Scientist: The target is a Pseudomonas adhesin, possibly just one domain of it: MTGQLTSLRKNFDVKNTNGGISARLNAEPYLSNGRPSDNIALIVTFNRKRLTVDAEQVISELDGRLGKRVGLEVAAADIPDGYQPGDYFGSVHMIFEALAP

The starting antibody Fv is: VH: DVQLQESGPSLVKPSQTLSLTCSVTGDSITSDYWSWIRKFPGNRLEYMGFVDTDGSAFYNPSLKSRISITRDTSKNQYYLDLNSVTTEDTATYYCANDDLDYWGQGTLVTVSA VL: DIVLTQSPATLSVTPGNSVSLSCRASQSIDKDLHWYQQKSHESPRLLIKYATTLESGIPSRFSGSGSGTDFTLSINSVETEDFGMYFCQQVYMRPETFGGGTKLEIK

Folding the sequences together gives this model.
């Protein structure tokens, strides 16, 4: 790649016949090149809601029952002085819960 | 209902900054992503960028050195600034939400000496 | 960037007949394609989201199909208010890109 900040988007069909859906991150995600001082925080957005370690409803009861296609987006946080070079690796662990009425 | 309205000059000289305002009514601009799209003569559409619910902006890489999208939550408005314009920036400019199911009426901006 | 190629550029039809408009992507975009209508002097109007989902308030004579690289917008029994420009848009990756449009005109 050209060394520009990239983001990933993936769209998903979601449905919960019993209601809404909540989501959270298991831990704050980041990219690492093996040096902790170079870590790049990741911003994770699902259905236009930024995810954190605290659960939040991300799909309404109505949308859950009807079904909806929504986006998951993962982007590197901006760093004013840019990113250090290297091969970066990371994982994002998300937890989704189907909500009951 | 959500309504969007573009405002700003219809004529800008080359090398100047094109500045537009989108006024949003019927929803808070902090509850959605808000976009700028332009349509060139000849019917080519270009997605320019957006501002997110936190006020962070994301830009089409083709424009990144020249574009700025900002907002003022107290006025429920968001803005487009496009620097160093040329005649090739002549287009109809639209504001819209990110899903593009609500659009402003569009404003034609001509870049001419 | 993902290039969307719409064909034909112009499509002439007699009201009451059915038509299909094509949009082809330069790479697979799953079903992440939207369709818009734009009439003269109006803003674009969203018709179809994600290849097949009809937007609220859009007449049922409009339908969408396809996935991957080949997509179709179908209008069953074209009405006079349907004439205008039609654009496809990919929402698979940023920056979102649009096709060049198909003009639907009266024969």
């Amino acid at each position: 790649m050209t060394g520009q900040l990239t983001s990933l988007r993936k769209n998903f069909d979601v449905k919960n016949t019993n209601g809404g859906i909540s989501a959270r991150l298991n831990a704050e995600p980041y990219l690492s090149n093996g040096r902790p001082s170079d870590n790049i925080a990741l911003i994770v957005t699902f259905n236009r809601k930024r995810l954190t370690v605290d659960a939040e409803q991300v799909i309404s009861e109505l949308d859950g029952r009807l079904g909806k296609r929504v986006g998951l987006e993962v982007a590197a946080a901006d760093i004013p002085d840019g990113y250090q070079p290297g091969d970066y690796f990371g994982s994002v662990h998300m937890i989704f819960e189907a909500l009951a009425p | 209902d959500v309504q969007l309205q573009e405002s700003g000059p219809s004529l800008v000289k080359p090398s100047q900054t094109l500045s537009l305002t989108c006024s949003v009514t019927g929803d808070s601009i902090t509850s959605d992503y808000w976009s700028w799209i332009r349509k060139f003569p000849g019917n080519r559409l270009e997605y320019m960028g957006f501002v997110d619910t936190d006020g962070s902006a994301f830009y089409n890489p083709s424009l990144k050195s020249r574009i700025s999208i900002t907002r003022d939550t107290s006025k429920n408005q968001y803005y487009l600034d496009l620097n160093s314009v040329t005649t090739e920036d002549t287009a109809t400019y639209y504001c819209a939400n990110d899903d593009l199911d609500y659009w402003g009426q569009g404003t034609l901006v001509t870049v001419s000496a | 960037d993902i290039v969307l190629t719409q064909s034909p550029a112009t499509l002439s039809v007699t009201p009451g007949n059915s038509v299909s408009l094509s949009c082809r992507a330069s790479q697979s975009i799953d079903k992440d394609l939207h369709w818009y209508q734009q009439k003269s002097h109006e803003s674009p109007r969203l018709l179809i989201k994600y290849a097949t989902t009809l937007e609220s308030g859009i007449p049922s004579r409009f339908s969408g199909s396809g996935s991957g690289t080949d997509f179709t917008l179908s209008i069953n029994s074209v009405e006079t208010e349907d004439f205008g420009m039609y654009f496809c848009q990919q929402v698979y990756m940023r920056p979102e890109t649009f096709g060049g449009g198909t003009k639907l005109e009266i024969k």

Where does it sit?

Colleague: On a largely basic surface. Numbering runs sequentially along each chain, and residues without a VH or VL label are the target's. VH gathers around Arg48, while VL meets Arg9, Lys10, Asn11, Asp13, Arg69 and Glu73. All structures and binding effects here are computed, not measured.

Scientist: What about VH D32N + VL Y92T?

Colleague: VH Asp32 forms a salt bridge with Arg48, and VL Tyr92 grazes Arg9. The pair is predicted to be harmful. The asparagine finds no stable contact, the threonine only brushes Arg9 and Asn11, and VL Val91 loses its backbone hydrogen bond to Arg9. Either mutation could be responsible.

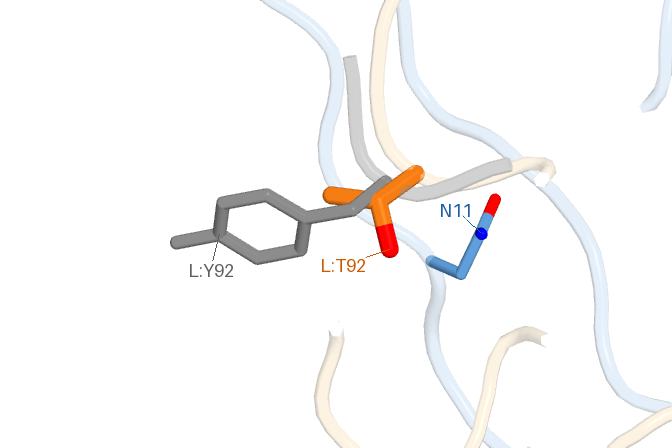
VL Y92T near Asn11, with the old side chain gray, the new one orange and target residues blue. Each close-up shows one of several predicted models, with close polar atoms joined by dashes; a bond that most other predictions lack is treated as absent in the text.

Scientist: And VL Y50S + Y92I?

Colleague: VL Tyr50 rests against Arg69, and VL Tyr92 lightly touches Arg9. This mutant is predicted to be strongly deleterious, with no reliable binding pose. Arg69 may miss the aromatic ring, though neither change is isolated.

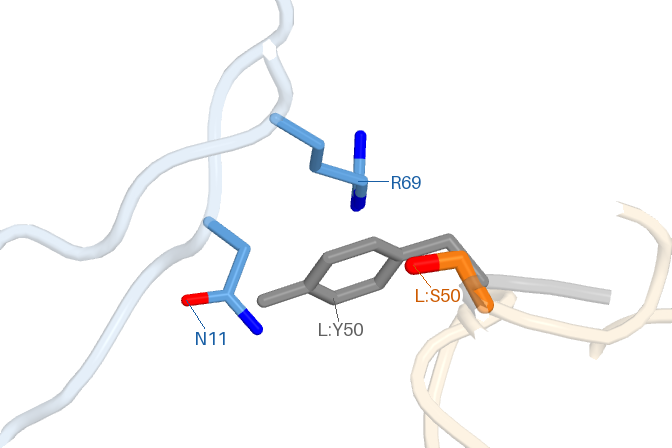
VL Y50S with Asn11 and Arg69.

Scientist: What does VH D98N do alone?

Colleague: VH Asp98 is another salt-bridge partner of Arg48, and replacing it is predicted to be harmful. Asparagine still lies against the arginine. Since the two side chains are similar in shape, the missing charge is the likely cost.

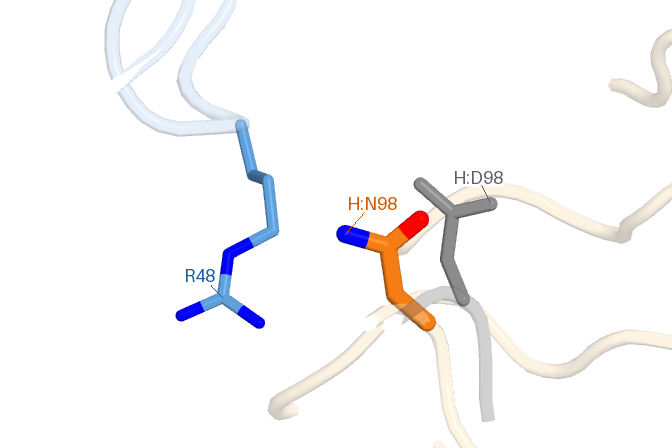
VH D98N beside Arg48.

Scientist: How about VL V91Y + R94Y?

Colleague: The VL Val91 backbone hydrogen-bonds to Arg9 and Asn11. VL Arg94 pairs with Glu73 and leans on Arg9 despite their like charges. Together the tyrosines are predicted to be very harmful, and no dependable pose emerges. Crowding and the lost charge are both plausible causes.

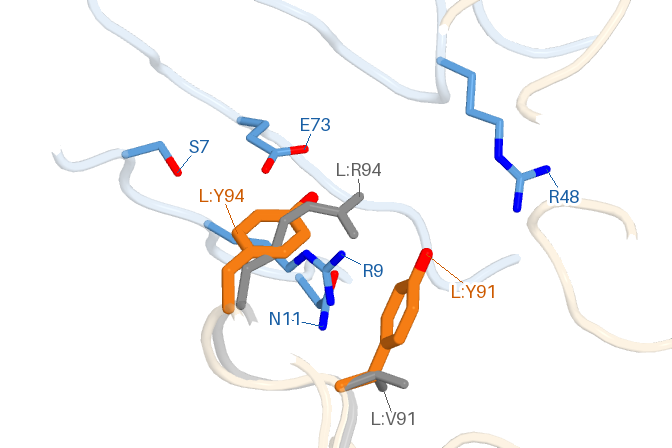
VL V91Y + R94Y laid onto the earlier pose, near Arg9, Asn11 and Glu73.

Scientist: What happens with VH D32I + S56L?

Colleague: VH Asp32 has its bridge to Arg48, while VH Ser56 makes no lasting contact. The combination is predicted to be beneficial and becomes the working design. The isoleucine has no steady partner, but the leucine packs against Met1 and Thr2, and VH Phe58 now meets Leu5. Added nonpolar contact may outweigh the lost bridge, though the two effects can't be separated.

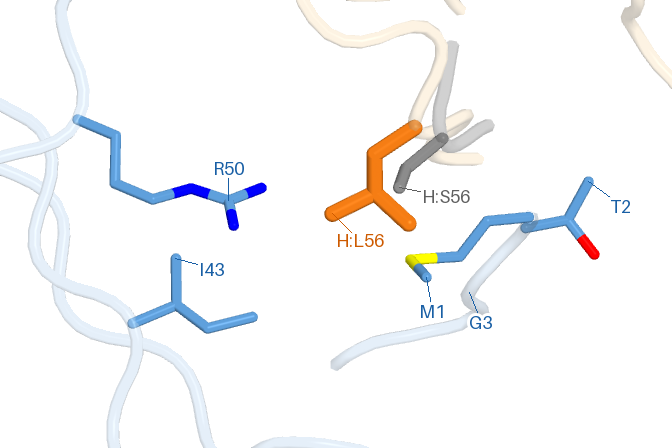
VH S56L among Met1, Thr2, Gly3, Ile43 and Arg50.

Scientist: And VH Y59T on that background?

Colleague: VH Tyr59 lies against Thr2. The mutation is predicted to be neutral and isn't kept. Threonine makes backbone-to-backbone hydrogen bonds with Gly3 and Leu5, which need no particular side chain and may offset the missing ring.

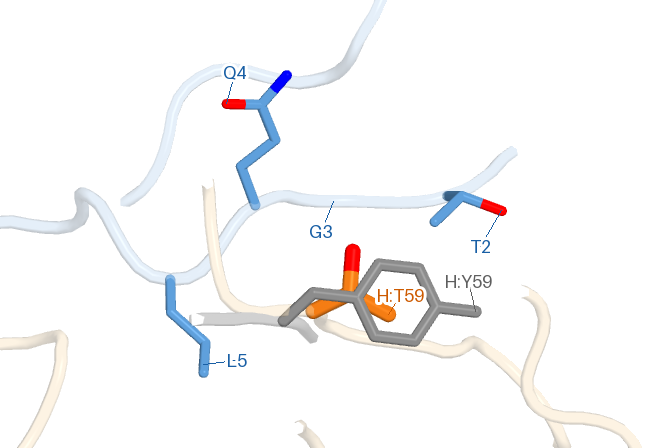
VH Y59T alongside Thr2, Gly3, Gln4 and Leu5.

Scientist: What of VL D32F + V91D?

Colleague: VL Asp32 hydrogen-bonds to Asn11 and forms a salt bridge with Arg69, while the VL Val91 backbone holds Arg9 and Asn11. This pair is predicted to be severely deleterious, leaving the pose uncertain. Phenylalanine can't supply the aspartate's polar bonds, and a charge may be unwelcome at VL 91.

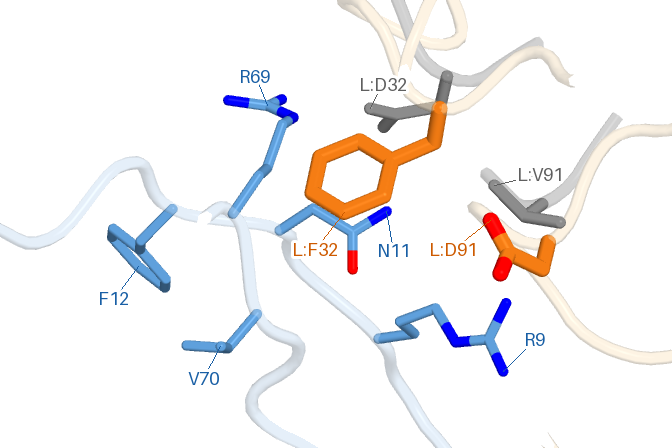
VL D32F + V91D laid onto the earlier pose, near Arg9, Asn11 and Arg69.

Scientist: Suppose it's VH G55V + VL D32Y?

Colleague: VH Gly55 has no regular target contact, and VL Asp32 links Asn11 and Arg69. The mutant is predicted to be highly harmful, again without a trustworthy pose. Both aromatic replacements suggest that VL 32 needs a small acid, but each has a companion mutation, and here losing glycine could strain the VH loop.

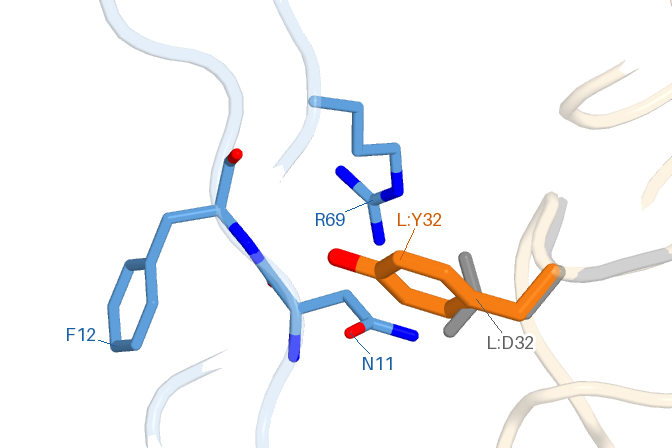
VL D32Y laid onto the earlier pose, with Asn11, Phe12 and Arg69.

Scientist: And VL Y50W?

Colleague: In the working design, VL Tyr50 packs against Arg69 and hydrogen-bonds to its backbone. Tryptophan is predicted to be helpful, so it's carried forward. It gives up that bond but covers both Arg69 and Asn11, suggesting that ring area matters more than the hydroxyl.

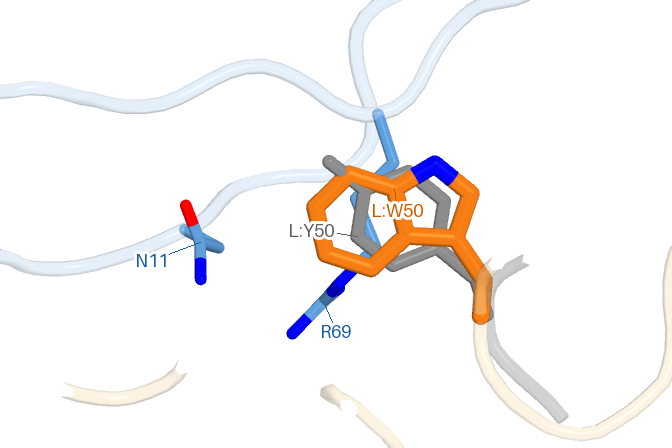
VL Y50W against Asn11 and Arg69.

Scientist: How does VH Y33I + D99T fare?

Colleague: Both positions meet Arg48, VH Tyr33 by packing and VH Asp99 by a salt bridge. Changing them is predicted to be strongly deleterious. Isoleucine still touches the arginine, but threonine loses contact, and VH Asp98 drops a backbone hydrogen bond to it. Losing a ring and a charge together probably loosens the hold on Arg48.

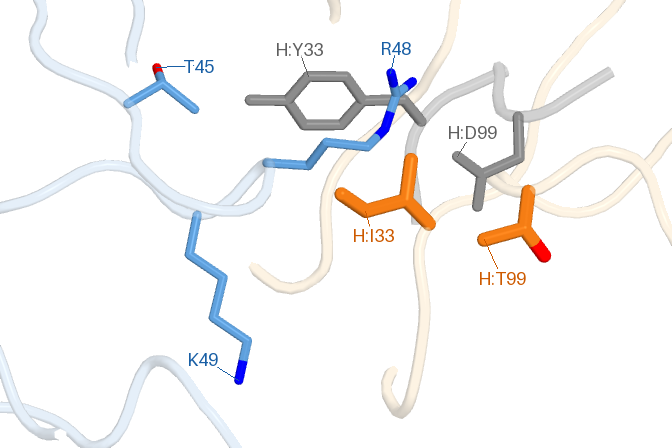
VH Y33I + D99T near Thr45, Arg48 and Lys49.

Scientist: What about VH D54Y + D98S?

Colleague: VH Asp54 just reaches Arg50, while VH Asp98 holds Arg48 through packing, a backbone hydrogen bond and a salt bridge. The mutant is predicted to be very harmful. The tyrosine settles against Arg50 and the serine keeps all but the bridge, yet the pose shifts. That fits a need for charge at VH 98, though the tyrosine may contribute.

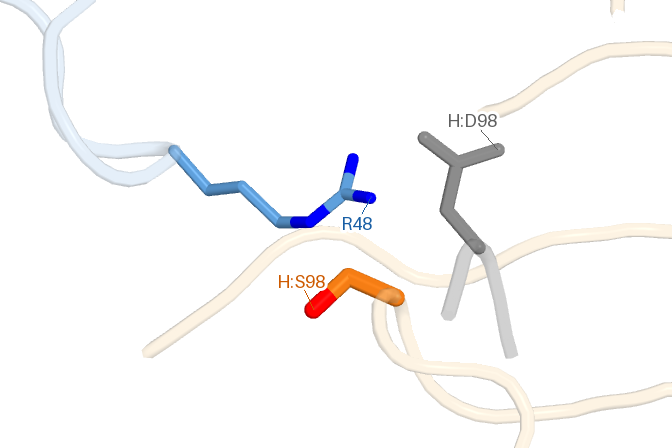
VH D98S beside Arg48.

Scientist: And VL Y92A + R94P?

Colleague: VL Tyr92 skims Arg9 and Asn11, and VL Arg94 contacts Arg9 and Glu73. This combination is predicted to be deleterious. Alanine keeps the faint contacts, proline packs against Ser7 and Arg9, and VH Tyr33 reaches Thr45. The gains may not repay the lost Glu73 bridge or the missing ring.

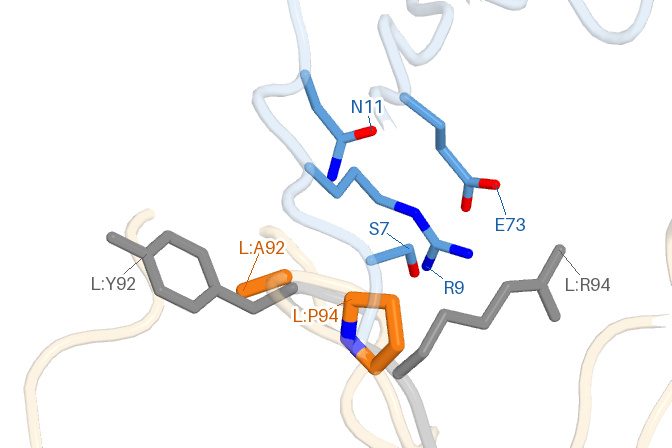
VL Y92A + R94P with Ser7, Arg9, Asn11 and Glu73.

Scientist: What comes of VH Y33W + VL Y92F?

Colleague: VH Tyr33 rests on Arg48, and VL Tyr92 has only those glancing contacts. The pair is predicted to be beneficial and joins the working design. Tryptophan spans Thr45 and Arg48 and hydrogen-bonds to the Arg48 backbone, while phenylalanine's contacts match tyrosine's. That points toward the tryptophan without isolating it.

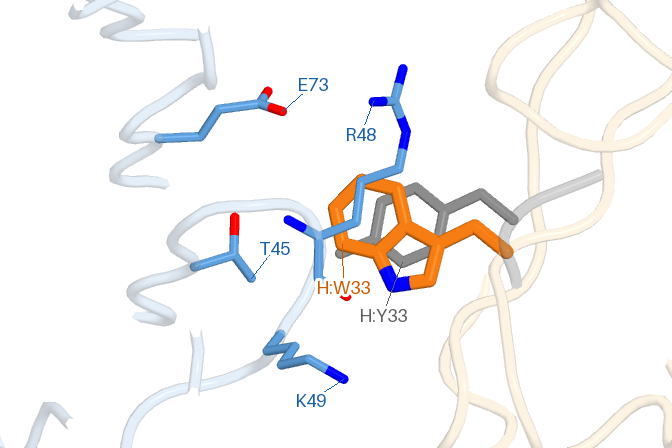
VH Y33W among Thr45, Arg48, Lys49 and Glu73.

Scientist: And VL K31L + R94K?

Colleague: VL Lys31 pairs with Asp13 and lies against the like-charged Arg69. VL Arg94 now touches Leu5 as well as Arg9 and Glu73. These mutations are predicted to be severely harmful. The new lysine retains the arginine's contacts, but leucine loses its hold, so the Asp13 bridge is the likelier cost.

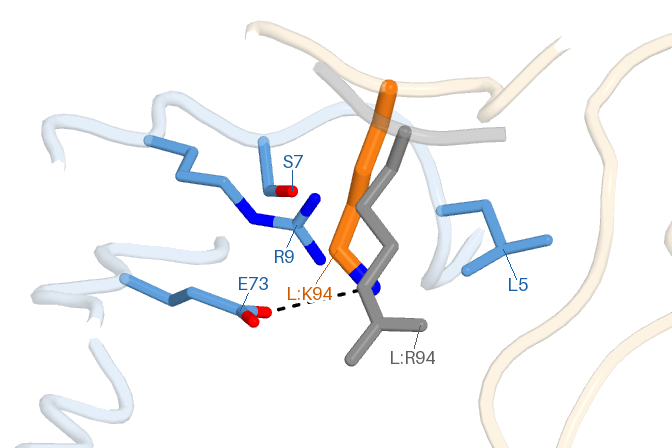
VL R94K with Leu5, Ser7, Arg9 and Glu73.

Scientist: What does VH F50L do?

Colleague: VH Phe50 packs against Leu5. The swap is predicted to be harmless, but brings no gain and isn't adopted. Leucine hardly reaches Leu5, so that contact probably contributes little.

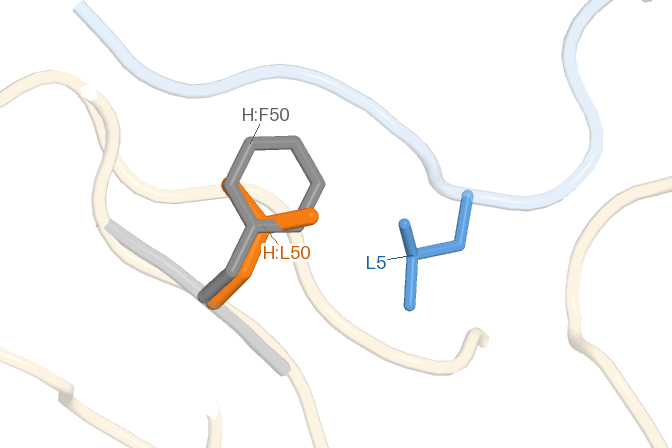
VH F50L next to Leu5.

Scientist: Which design comes out best?

Colleague: The one with VH D32I + Y33W + S56L and VL Y50W + Y92F. It's predicted to bind far better than the start, with a confidently modelled interface: VH: DVQLQESGPSLVKPSQTLSLTCSVTGDSITSIWWSWIRKFPGNRLEYMGFVDTDGLAFYNPSLKSRISITRDTSKNQYYLDLNSVTTEDTATYYCANDDLDYWGQGTLVTVSA VL: DIVLTQSPATLSVTPGNSVSLSCRASQSIDKDLHWYQQKSHESPRLLIKWATTLESGIPSRFSGSGSGTDFTLSINSVETEDFGMYFCQQVFMRPETFGGGTKLEIK

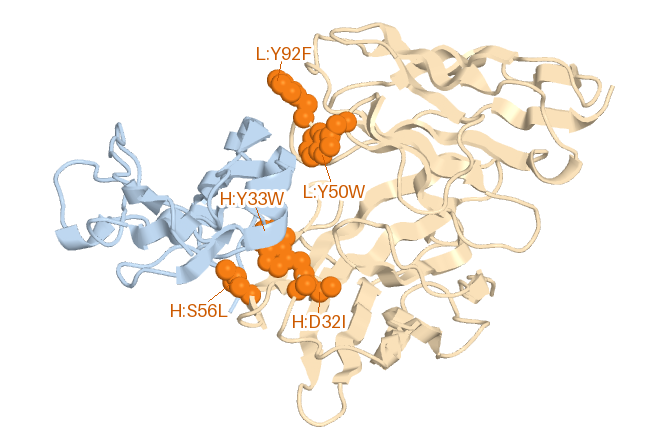
The final complex, with the target pale blue, the binder pale orange and side chains that differ from the start as orange spheres.

Scientist: So what does this target want?

Colleague: The predictions favor acids and broad rings around its arginines: VH Asp98, Asp99 and Trp33 at Arg48, and VL Asp32 and Trp50 at Arg69 and Asn11. They also favor nonpolar packing near the N-terminus, as with VH Leu56, and keeping VL Lys31 opposite Asp13 and VL Arg94 opposite Glu73. VL Asp30 and Glu96 pair with Lys10 and Arg9, but neither is varied.

They argue against removing those charges, shrinking the rings at VH 33 and VL 50, or putting bulk or charge at VL Val91. The bridge from VH 32 looks expendable, and VH 50 and 59 tolerate smaller side chains. Only the charge at VH 98 and the larger ring at VL 50 show an effect in isolation, so the other preferences are less certain.